# Side-chain swaps in a nanobody against a cupin domain protein

The target is an (S)-ureidoglycine aminohydrolase cupin domain-containing protein from Actinomycetota.

Target sequence: MSHPPVVASTWQSLFDRLEDWGLKPGADSGTPMTRGCVLKTWQNVETGLWECTPGGWTVEDRPDEESVIILAGRARVTDADGTVNVISEGSTVVFPRGWYGRWDVEETIVKYYVSIR

Starting nanobody binder, numbered sequentially along its chain: EVQLVESGGGLVQAGESLRLSCAASGSFFSASYAGWYRQPPGKQREGVAAIDEKYYTGYAESVKGRFAISKANAKNTVYLQMNSLRPEDTAVYYCKVRLGDTSYWGQGTQVTVSS

Computed backbone of the complex, before any changes:
Amino acid sequence: MSHPPVVASTWQSLFDRLEDWGLKPGADSGTPMTRGCVLKTWQNVETGLWECTPGGWTVEDRPDEESVIILAGRARVTDADGTVNVISEGSTVVFPRGWYGRWDVEETIVKYYVSIR
Amino acid sequence: EVQLVESGGGLVQAGESLRLSCAASGSFFSASYAGWYRQPPGKQREGVAAIDEKYYTGYAESVKGRFAISKANAKNTVYLQMNSLRPEDTAVYYCKVRLGDTSYWGQGTQVTVSS
């Protein structure tokens, strides 16, 4: 039996599917709140949408490879060497496994992600 | 397949402490999220505290410095220590665990703080 593709005509149409994923653990700035929607999982891969309100946190030894396109909002991503990348609607980012850095969300972020553990 | 059983709620006076417990059937140490929510009378449910698999924690602004979340993976239990309770903390408190794409909720435990 074949499985149909997962289709959303616009990413905004998925807002009704966003579920409360809770407070962002490890936040050291603000009180970021997250919502999420898993679109598909298979083996060690997950893809979906993630929303996060303003706040900041450190990332230590990232457990997955993550490919991202930013659909809305604005954030600063700071690498371990202090290099800052500003990301906003249209930005594409790949976070490698083992990455050390930080996120600072300035305007509520919405991202489409593919996570590979 | 995961069941959550909350305990430790009750009636206390302002300034007192309570410790809530949430025991999980099965293991949740691999969970990406475990935490506590509350629903005050006549209000929407709100997040209170969260803890991840690396023991990093997060708190709502209204409870920072007063509440502490912790977990004991060997006991499959998450805790909420609530100190310096205020009447505004009166709510039904819920435990939540997210495993993969599935969330599990406890039944809730009432906390009532009288002035």
């Amino acid at each position: 039996m074949s499985h149909p593709p997962v289709v959303a005509s616009t990413w905004q149409s998925l807002f009704d599917r966003l579920e409360d994923w809770g407070l962002k653990p490890g936040a050291d700035s603000g009180t970021p709140m997250t919502r999420g929607c898993v679109l598909k999982t298979w083996q060690n891969v997950e893809t979906g949408l993630w929303e996060c309100t303003p706040g900041g946190w450190t990332v230590e030894d990232r457990p997955d490879e993550e490919s991202v396109i930013i659909l809305a909002g604005r954030a600063r991503v700071t690498d371990a060497d202090g290099t800052v990348n500003v990301i906003s609607e249209g930005s594409t980012v790949v976070f490698p496994r083992g990455w050390y850095g930080r996120w600072d969300v300035e305007e509520t972020i919405v991202k489409y992600y593919v996570s590979i553990r | 397949e995961v069941q959550l059983v909350e305990s430790g709620g009750g009636l206390v006076q302002a300034g007192e402490s309570l410790r809530l417990s949430c025991a999980a059937s099965g293991s949740f140490f691999s969970a990406s999220y475990a935490g506590w929510y509350r629903q005050p009378p006549g209000k929407q449910r709100e997040g209170v505290a969260a803890i991840d698999e690396k023991y990093y924690t997060g708190y709502a602004e209204s409870v920072k410095g007063r509440f502490a979340i912790s977990k004991a993976n060997a006991k499959n239990t998450v805790y909420l220590q609530m100190n310096s309770l205020r009447p505004e903390d009166t709510a039904v408190y819920y435990c939540k665990v997210r495993l993969g794409d599935t969330s599990y909720w406890g039944q809730g435990t009432q906390v009532t703080v009288s002035s």

All structures and changes in binding described here are computed predictions, not experimental observations.

## 1. G100S

The binder's G100, in CDR3, has no steady contact with the target. How does G100S alter the interaction?

Result: The predicted interaction is essentially unaltered. Serine finds no steady partner either, which may explain the lack of effect. The starting design remains the running best.

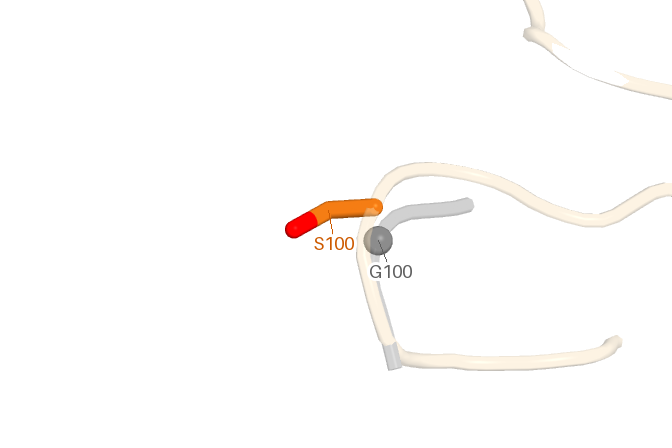
G100S, with no target residue near enough to draw; close-ups show the old side chain in gray, the new in orange and target residues in blue. Throughout, dashed lines are the polar contacts of just the one model drawn; some don't hold up in repeat predictions, and the text doesn't count them.

## 2. Y33W

In CDR1, the binder's Y33 rests against target strand residues W21 and G22. Does Y33W tend to improve or spoil binding?

Result: It improves predicted binding and joins the running best. W33 hydrogen-bonds to the target backbone at W21 and L23 and lies against G22 and P25. The larger indole ring probably suits this stretch because it offers both a flat surface and an NH donor.

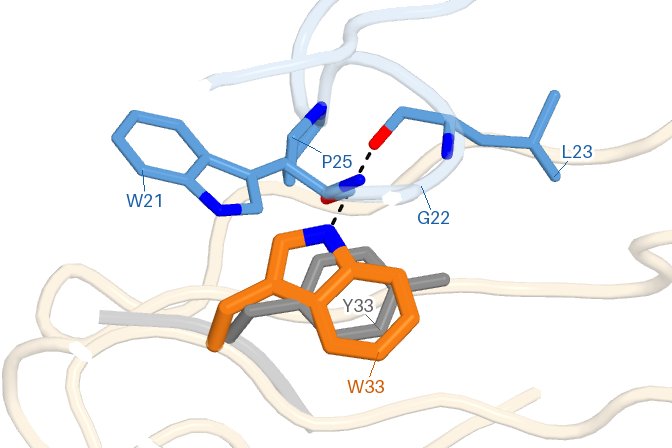
Y33W beside target W21, G22, L23 and P25.

## 3. G58D and Y59R

In CDR2, the binder's G58 grazes target L23 through G26, and Y59 brushes target L23 and T31. Before these swaps go on the order sheet, do they hurt binding?

Result: Yes, predicted binding suffers badly, and no reliable binding arrangement emerges. Aspartate may fit poorly where glycine lay so near the target, but this variant cannot separate the swaps. Both are dropped.

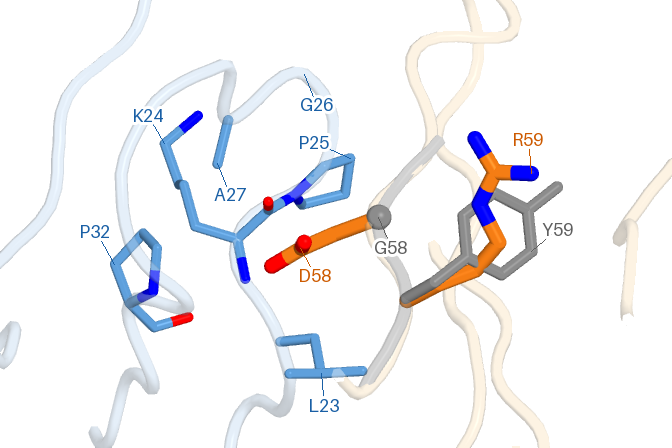
G58D and Y59R laid onto the earlier design's pose, near target L23 through A27 and P32.

## 4. L99F and G100S

Neither L99 nor G100 in the binder's CDR3 touches the target consistently. How does this pair of swaps change the interaction?

Result: The modelled interaction is enhanced, and both swaps are kept. S100 now hydrogen-bonds to target strand residue E46, while F99 has no steady contact. G100S alone was neutral in an earlier background, so F99 or W33 may help position the serine, but the credit cannot be divided.

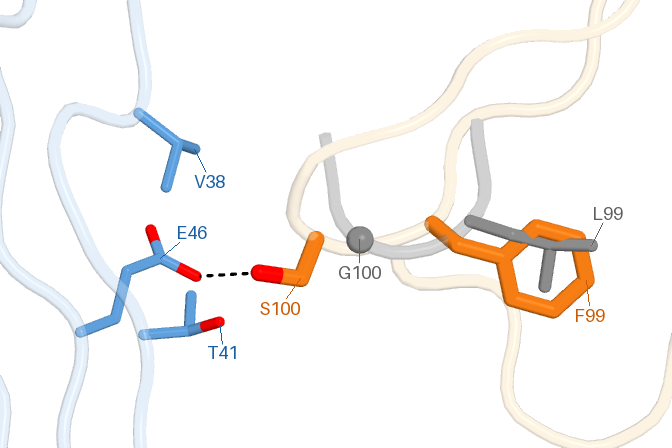
L99F and G100S near target V38, T41 and E46.

## 5. D52K

The binder's D52, in CDR2, sits against P25 in a target loop. Is D52K likely to improve binding or spoil it?

Result: It spoils predicted binding severely, leaving no dependable model of the complex. A long, positive side chain may not fit where the short acid sat, though the contacts do not establish the cause. D52 stays.

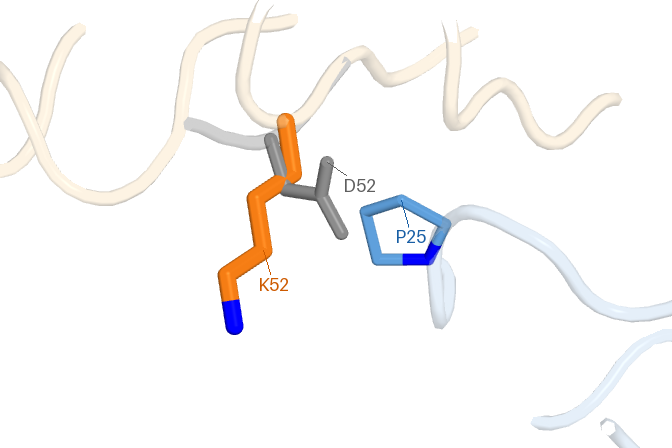
D52K beside target P25.

## 6. S32K and G58A

The binder's S32, in CDR1, has no steady target contact, and G58 skims target L23 through G26. Would ordering this pair cost any binding?

Result: No, it is predicted to help, and both swaps enter the running best. The contacts do not explain why. K32 approaches the similarly charged target R117, A58 only grazes target L23, K24 and P25, and binder A50 loses its contact with L23.

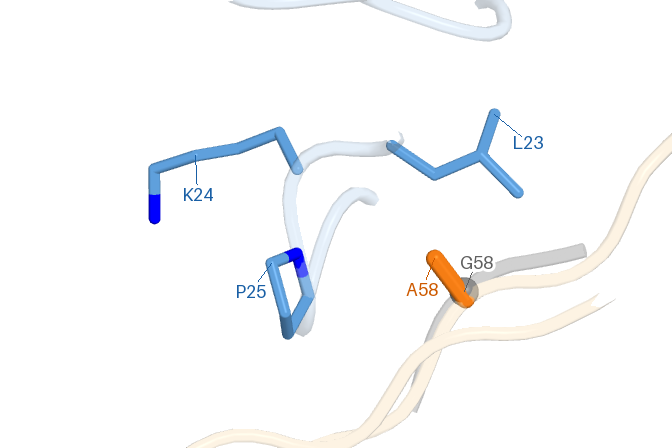
G58A beside target L23, K24 and P25.

## 7. S100Y

The binder's S100 hydrogen-bonds to target E46. What does S100Y do to the interaction?

Result: The computed interaction is diminished. Y100 loses the hydrogen bond and merely brushes target V38 and E46. Its hydroxyl, at the far end of a rigid ring, is probably too distant from the backbone to stand in for serine's. S100 stays.

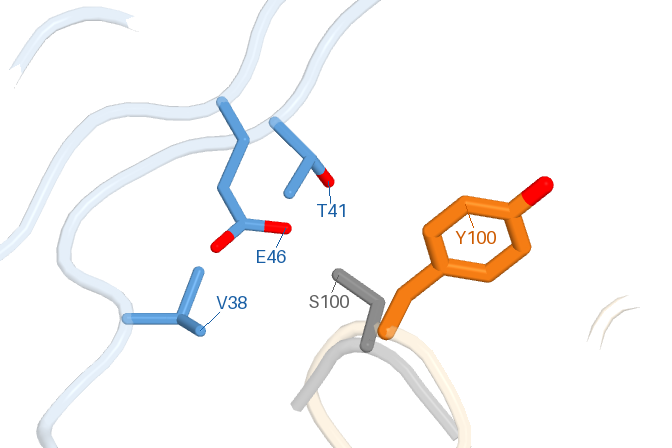
S100Y near target V38, T41 and E46.

## 8. R98K and S100R

In the binder's CDR3, R98 lies against target W21, and S100 bonds to target E46. Do these swaps tend to help or harm binding?

Result: They harm predicted binding greatly and are discarded. K98 still meets W21. R100 gives up E46, instead touching target N44 and hydrogen-bonding to the backbone of Q43 and V45. Binder A50 regains target L23, and binder D101 bonds to target T41. These new contacts evidently do not compensate, and either swap could be responsible.

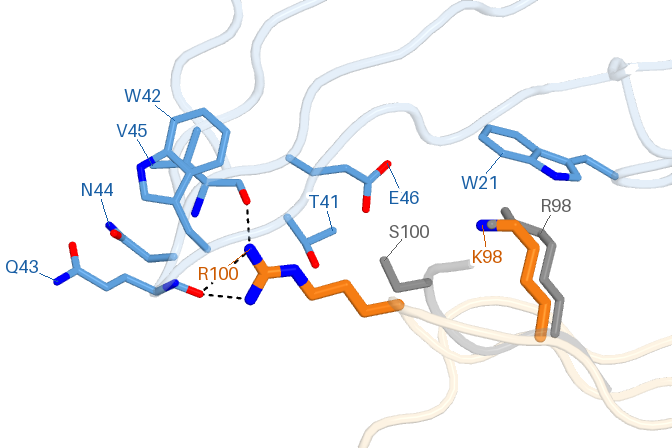
R98K and S100R with target W21 and T41 through E46.

## 9. R98L

The binder's R98 rests on the aromatic target residue W21. Before R98L is ordered, does it hurt binding?

Result: Yes, predicted binding falls sharply, so R98 stays. L98 still touches W21, but binder S100 loses its bond to target E46. Binder K32 shifts from target R117 into a salt bridge with E46, and binder A58 settles against target L23. Arginine's flat, charged tip may interact with the tryptophan ring in a way leucine cannot.

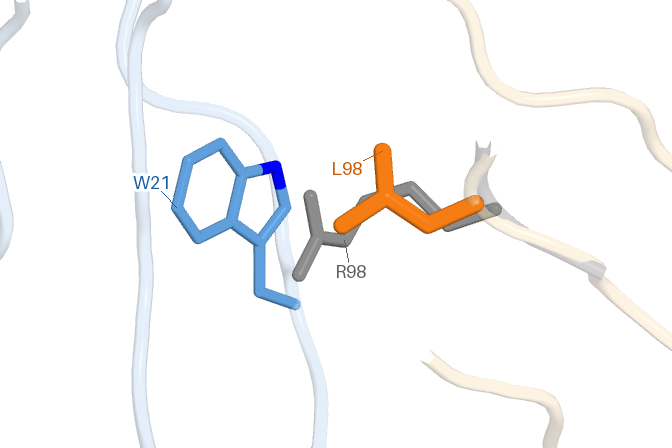
R98L beside target W21.

## 10. Y59R and D101A

The binder's Y59 lightly touches target L23 and T31, while D101, in CDR3, sits against target strand residue V38. How do these swaps alter the interaction?

Result: They leave the predicted interaction about the same and are not kept. R59 and A101 make the same contacts as their predecessors, and binder A50 regains target L23. Since Y59R is tolerated here, G58D becomes the likelier cause of the loss in variant 3.

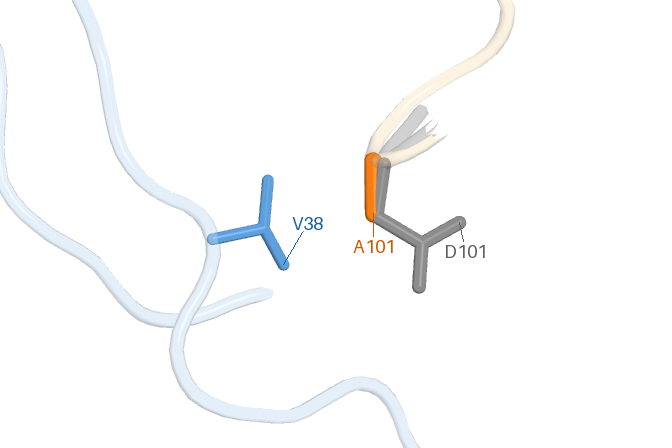
D101A beside target V38.

## 11. F28I and D101A

The binder's F28, in CDR1, has no steady target contact, and D101 lies against target V38. Does this combination improve or spoil binding?

Result: It improves computed binding and becomes the running best. I28 makes no steady contact, and A101 stays against V38. Binder K32 gains a salt bridge with target E46, and binder A50 returns to target L23. Alanine plausibly suits a nonpolar valine better than an acid does, but D101A brought no gain alongside Y59R, so neither swap earns sole credit.

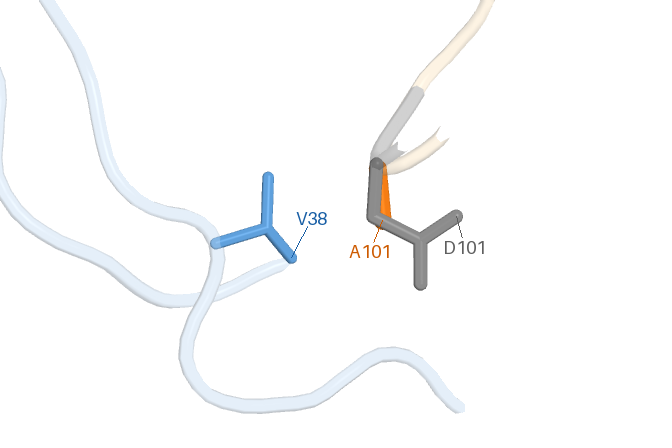
D101A next to target V38.

## 12. K32E and T57R

The binder's K32 pairs with target E46 and lies near R117. In CDR2, binder T57 shares a backbone hydrogen bond with target G26. Would ordering these swaps set binding back?

Result: Yes, predicted binding suffers heavily, and both are dropped. E32 replaces the salt bridge with a close approach between two acids. R57 keeps the backbone bond, and binder A58 gains contact with target L23. Repulsion from E46 is a plausible cause, though T57R may contribute.

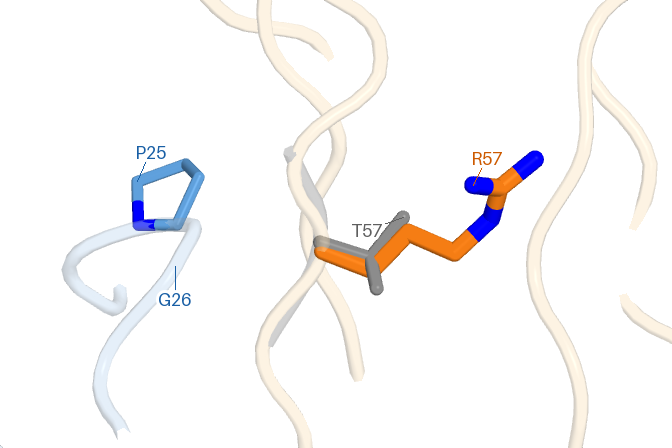
T57R beside target P25 and G26.

## 13. R98F

The binder's R98 contacts the side of the target formed by W21. How does a swap to phenylalanine affect the interaction?

Result: The modelled interaction is greatly diminished, with no trustworthy binding arrangement, and R98 stays. Neither an aromatic ring nor leucine replaces arginine, and the lysine variant also fared poorly. The position seems to need arginine's particular combination of reach, shape and charge.

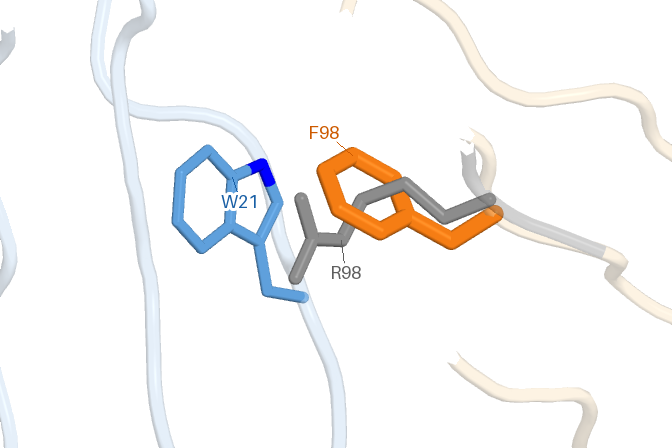
R98F beside target W21.

## 14. Y59F

The binder's Y59 makes only glancing contact with target L23 and T31. Does removing its hydroxyl improve or spoil binding?

Result: It seems to do neither in the prediction, and the running best is unchanged. F59 keeps the same light contacts, suggesting that the hydroxyl matters little. Binder K32 loses its salt bridge with target E46 without a clear penalty, so that pairing may be dispensable.

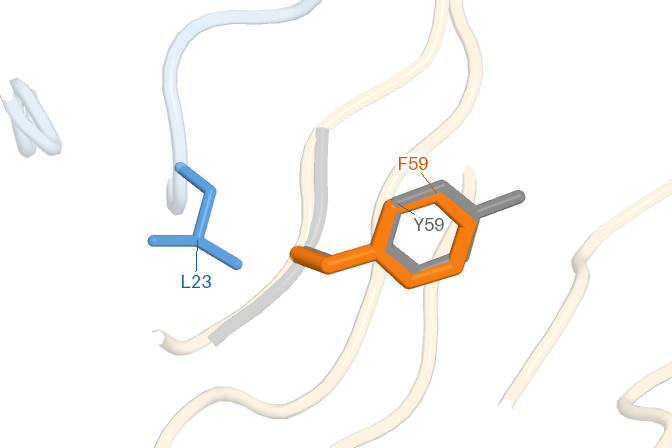
Y59F beside target L23.

## 15. Y56I

In CDR2, the binder's Y56 covers target loop residues P25 and G26 and hydrogen-bonds to target E60. Before Y56I goes on order, does it hurt binding?

Result: Yes, binding is expected to suffer, so Y56 stays. I56 holds P25 but loses G26 and E60, while binder A58 gains contact with P25. The shorter, branched side chain has no hydroxyl and probably cannot span both parts of the site.

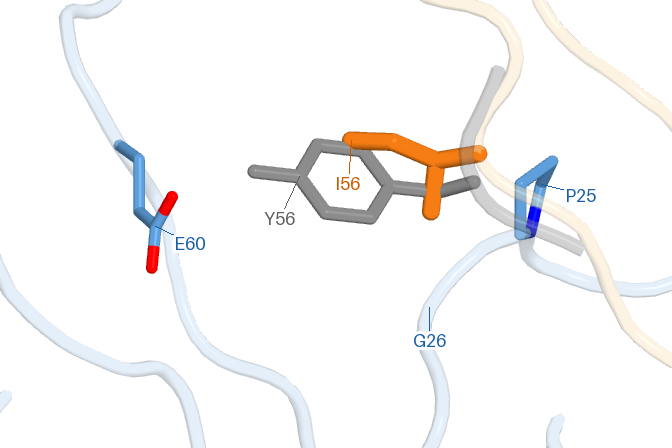
Y56I with target P25, G26 and E60.

## 16. S100F

The hydroxyl of binder S100 can donate a hydrogen bond to its partner, target E46. How does S100F change the interaction?

Result: The predicted interaction is diminished, and the swap is dropped. F100 presses against E46 but cannot hydrogen-bond to it. A nonpolar ring is probably a poor neighbour for a carboxylate.

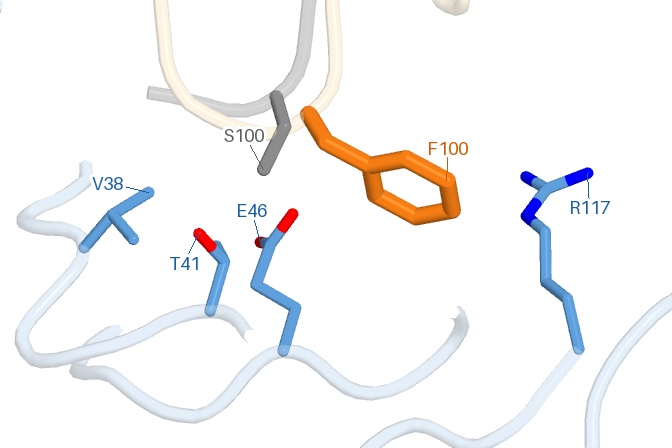
S100F near target V38, T41, E46 and R117.

## 17. S100M

Methionine is longer and less polar than binder S100, which bonds to target E46. Does S100M tend to improve or spoil binding?

Result: It tends to spoil computed binding, so serine stays. M100 spreads across target N44, V45 and E46 without the hydrogen bond, and binder A101 loses target V38. Even flexible bulk appears to suit this spot less well than a small polar group.

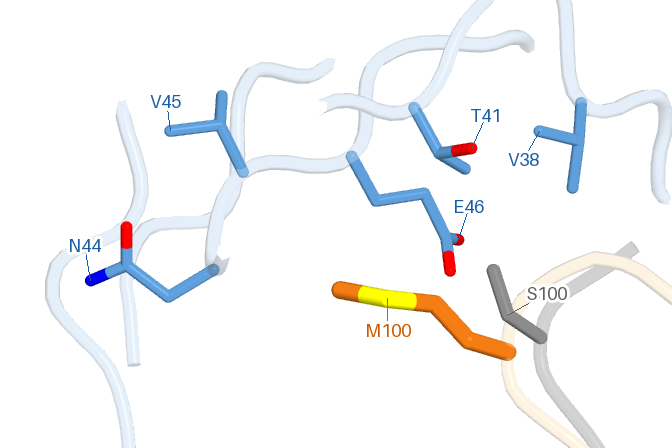
S100M near target V38, T41, N44, V45 and E46.

## 18. Y56K and A101W

The binder's Y56 lies on target P25 and G26 and bonds to E60, while A101 touches target V38. Would this pair hurt binding if ordered?

Result: Yes, predicted binding suffers, and neither swap is kept. K56 retains P25 and G26 and forms a salt bridge with E60, while W101 reaches both V38 and T41 on the target. These favorable-looking contacts do not explain the loss, which could come from either swap.

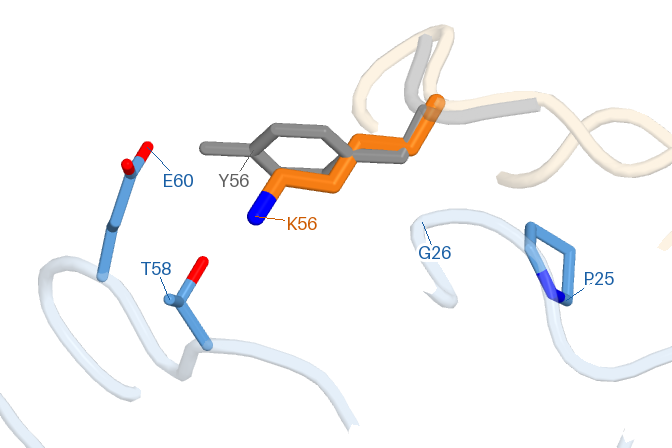
Y56K with target P25, G26, T58 and E60.

## The best design

Variant 11 is the overall best, predicted to bind far better than the start and modelled with a confident interface. It carries F28I, S32K, Y33W, G58A, L99F, G100S and D101A.

Final sequence: EVQLVESGGGLVQAGESLRLSCAASGSIFSAKWAGWYRQPPGKQREGVAAIDEKYYTAYAESVKGRFAISKANAKNTVYLQMNSLRPEDTAVYYCKVRFSATSYWGQGTQVTVSS

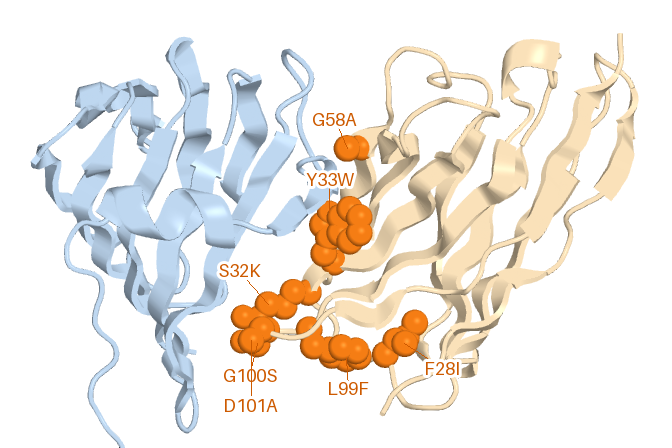
The whole final complex, with the target pale blue, the binder pale orange and side chains that differ from the start as orange spheres.

## What this target wants from a binder

The predictions favor close coverage of the target strand and loop from D20 to G26. Tryptophan at binder position 33 combines packing with backbone hydrogen bonds, and it is the only gain traced to a single swap. Arginine at binder position 98 suits target W21, short D52 suits target P25, and Y56 links that loop to target E60.

Several binder contacts in the final model are never tested by a swap. Y37 and K96 hydrogen-bond to target D20, A50 rests on L23, K54 bonds to the target backbone at E60 and D61, and E53 pairs with R117.

Near target E46, the predictions favor a small hydrogen-bond donor at binder position 100 and, less certainly, lysine at 32. Alanine is accommodated at binder positions 58 and 101, and position 59 appears tolerant.

The predictions argue against replacing binder R98 or Y56, putting lysine at 52, or adding bulk at 100. Acids at 32 and 58 are also suspect, though each is tested only with a second swap. Extra contacts alone do not reliably improve predicted binding.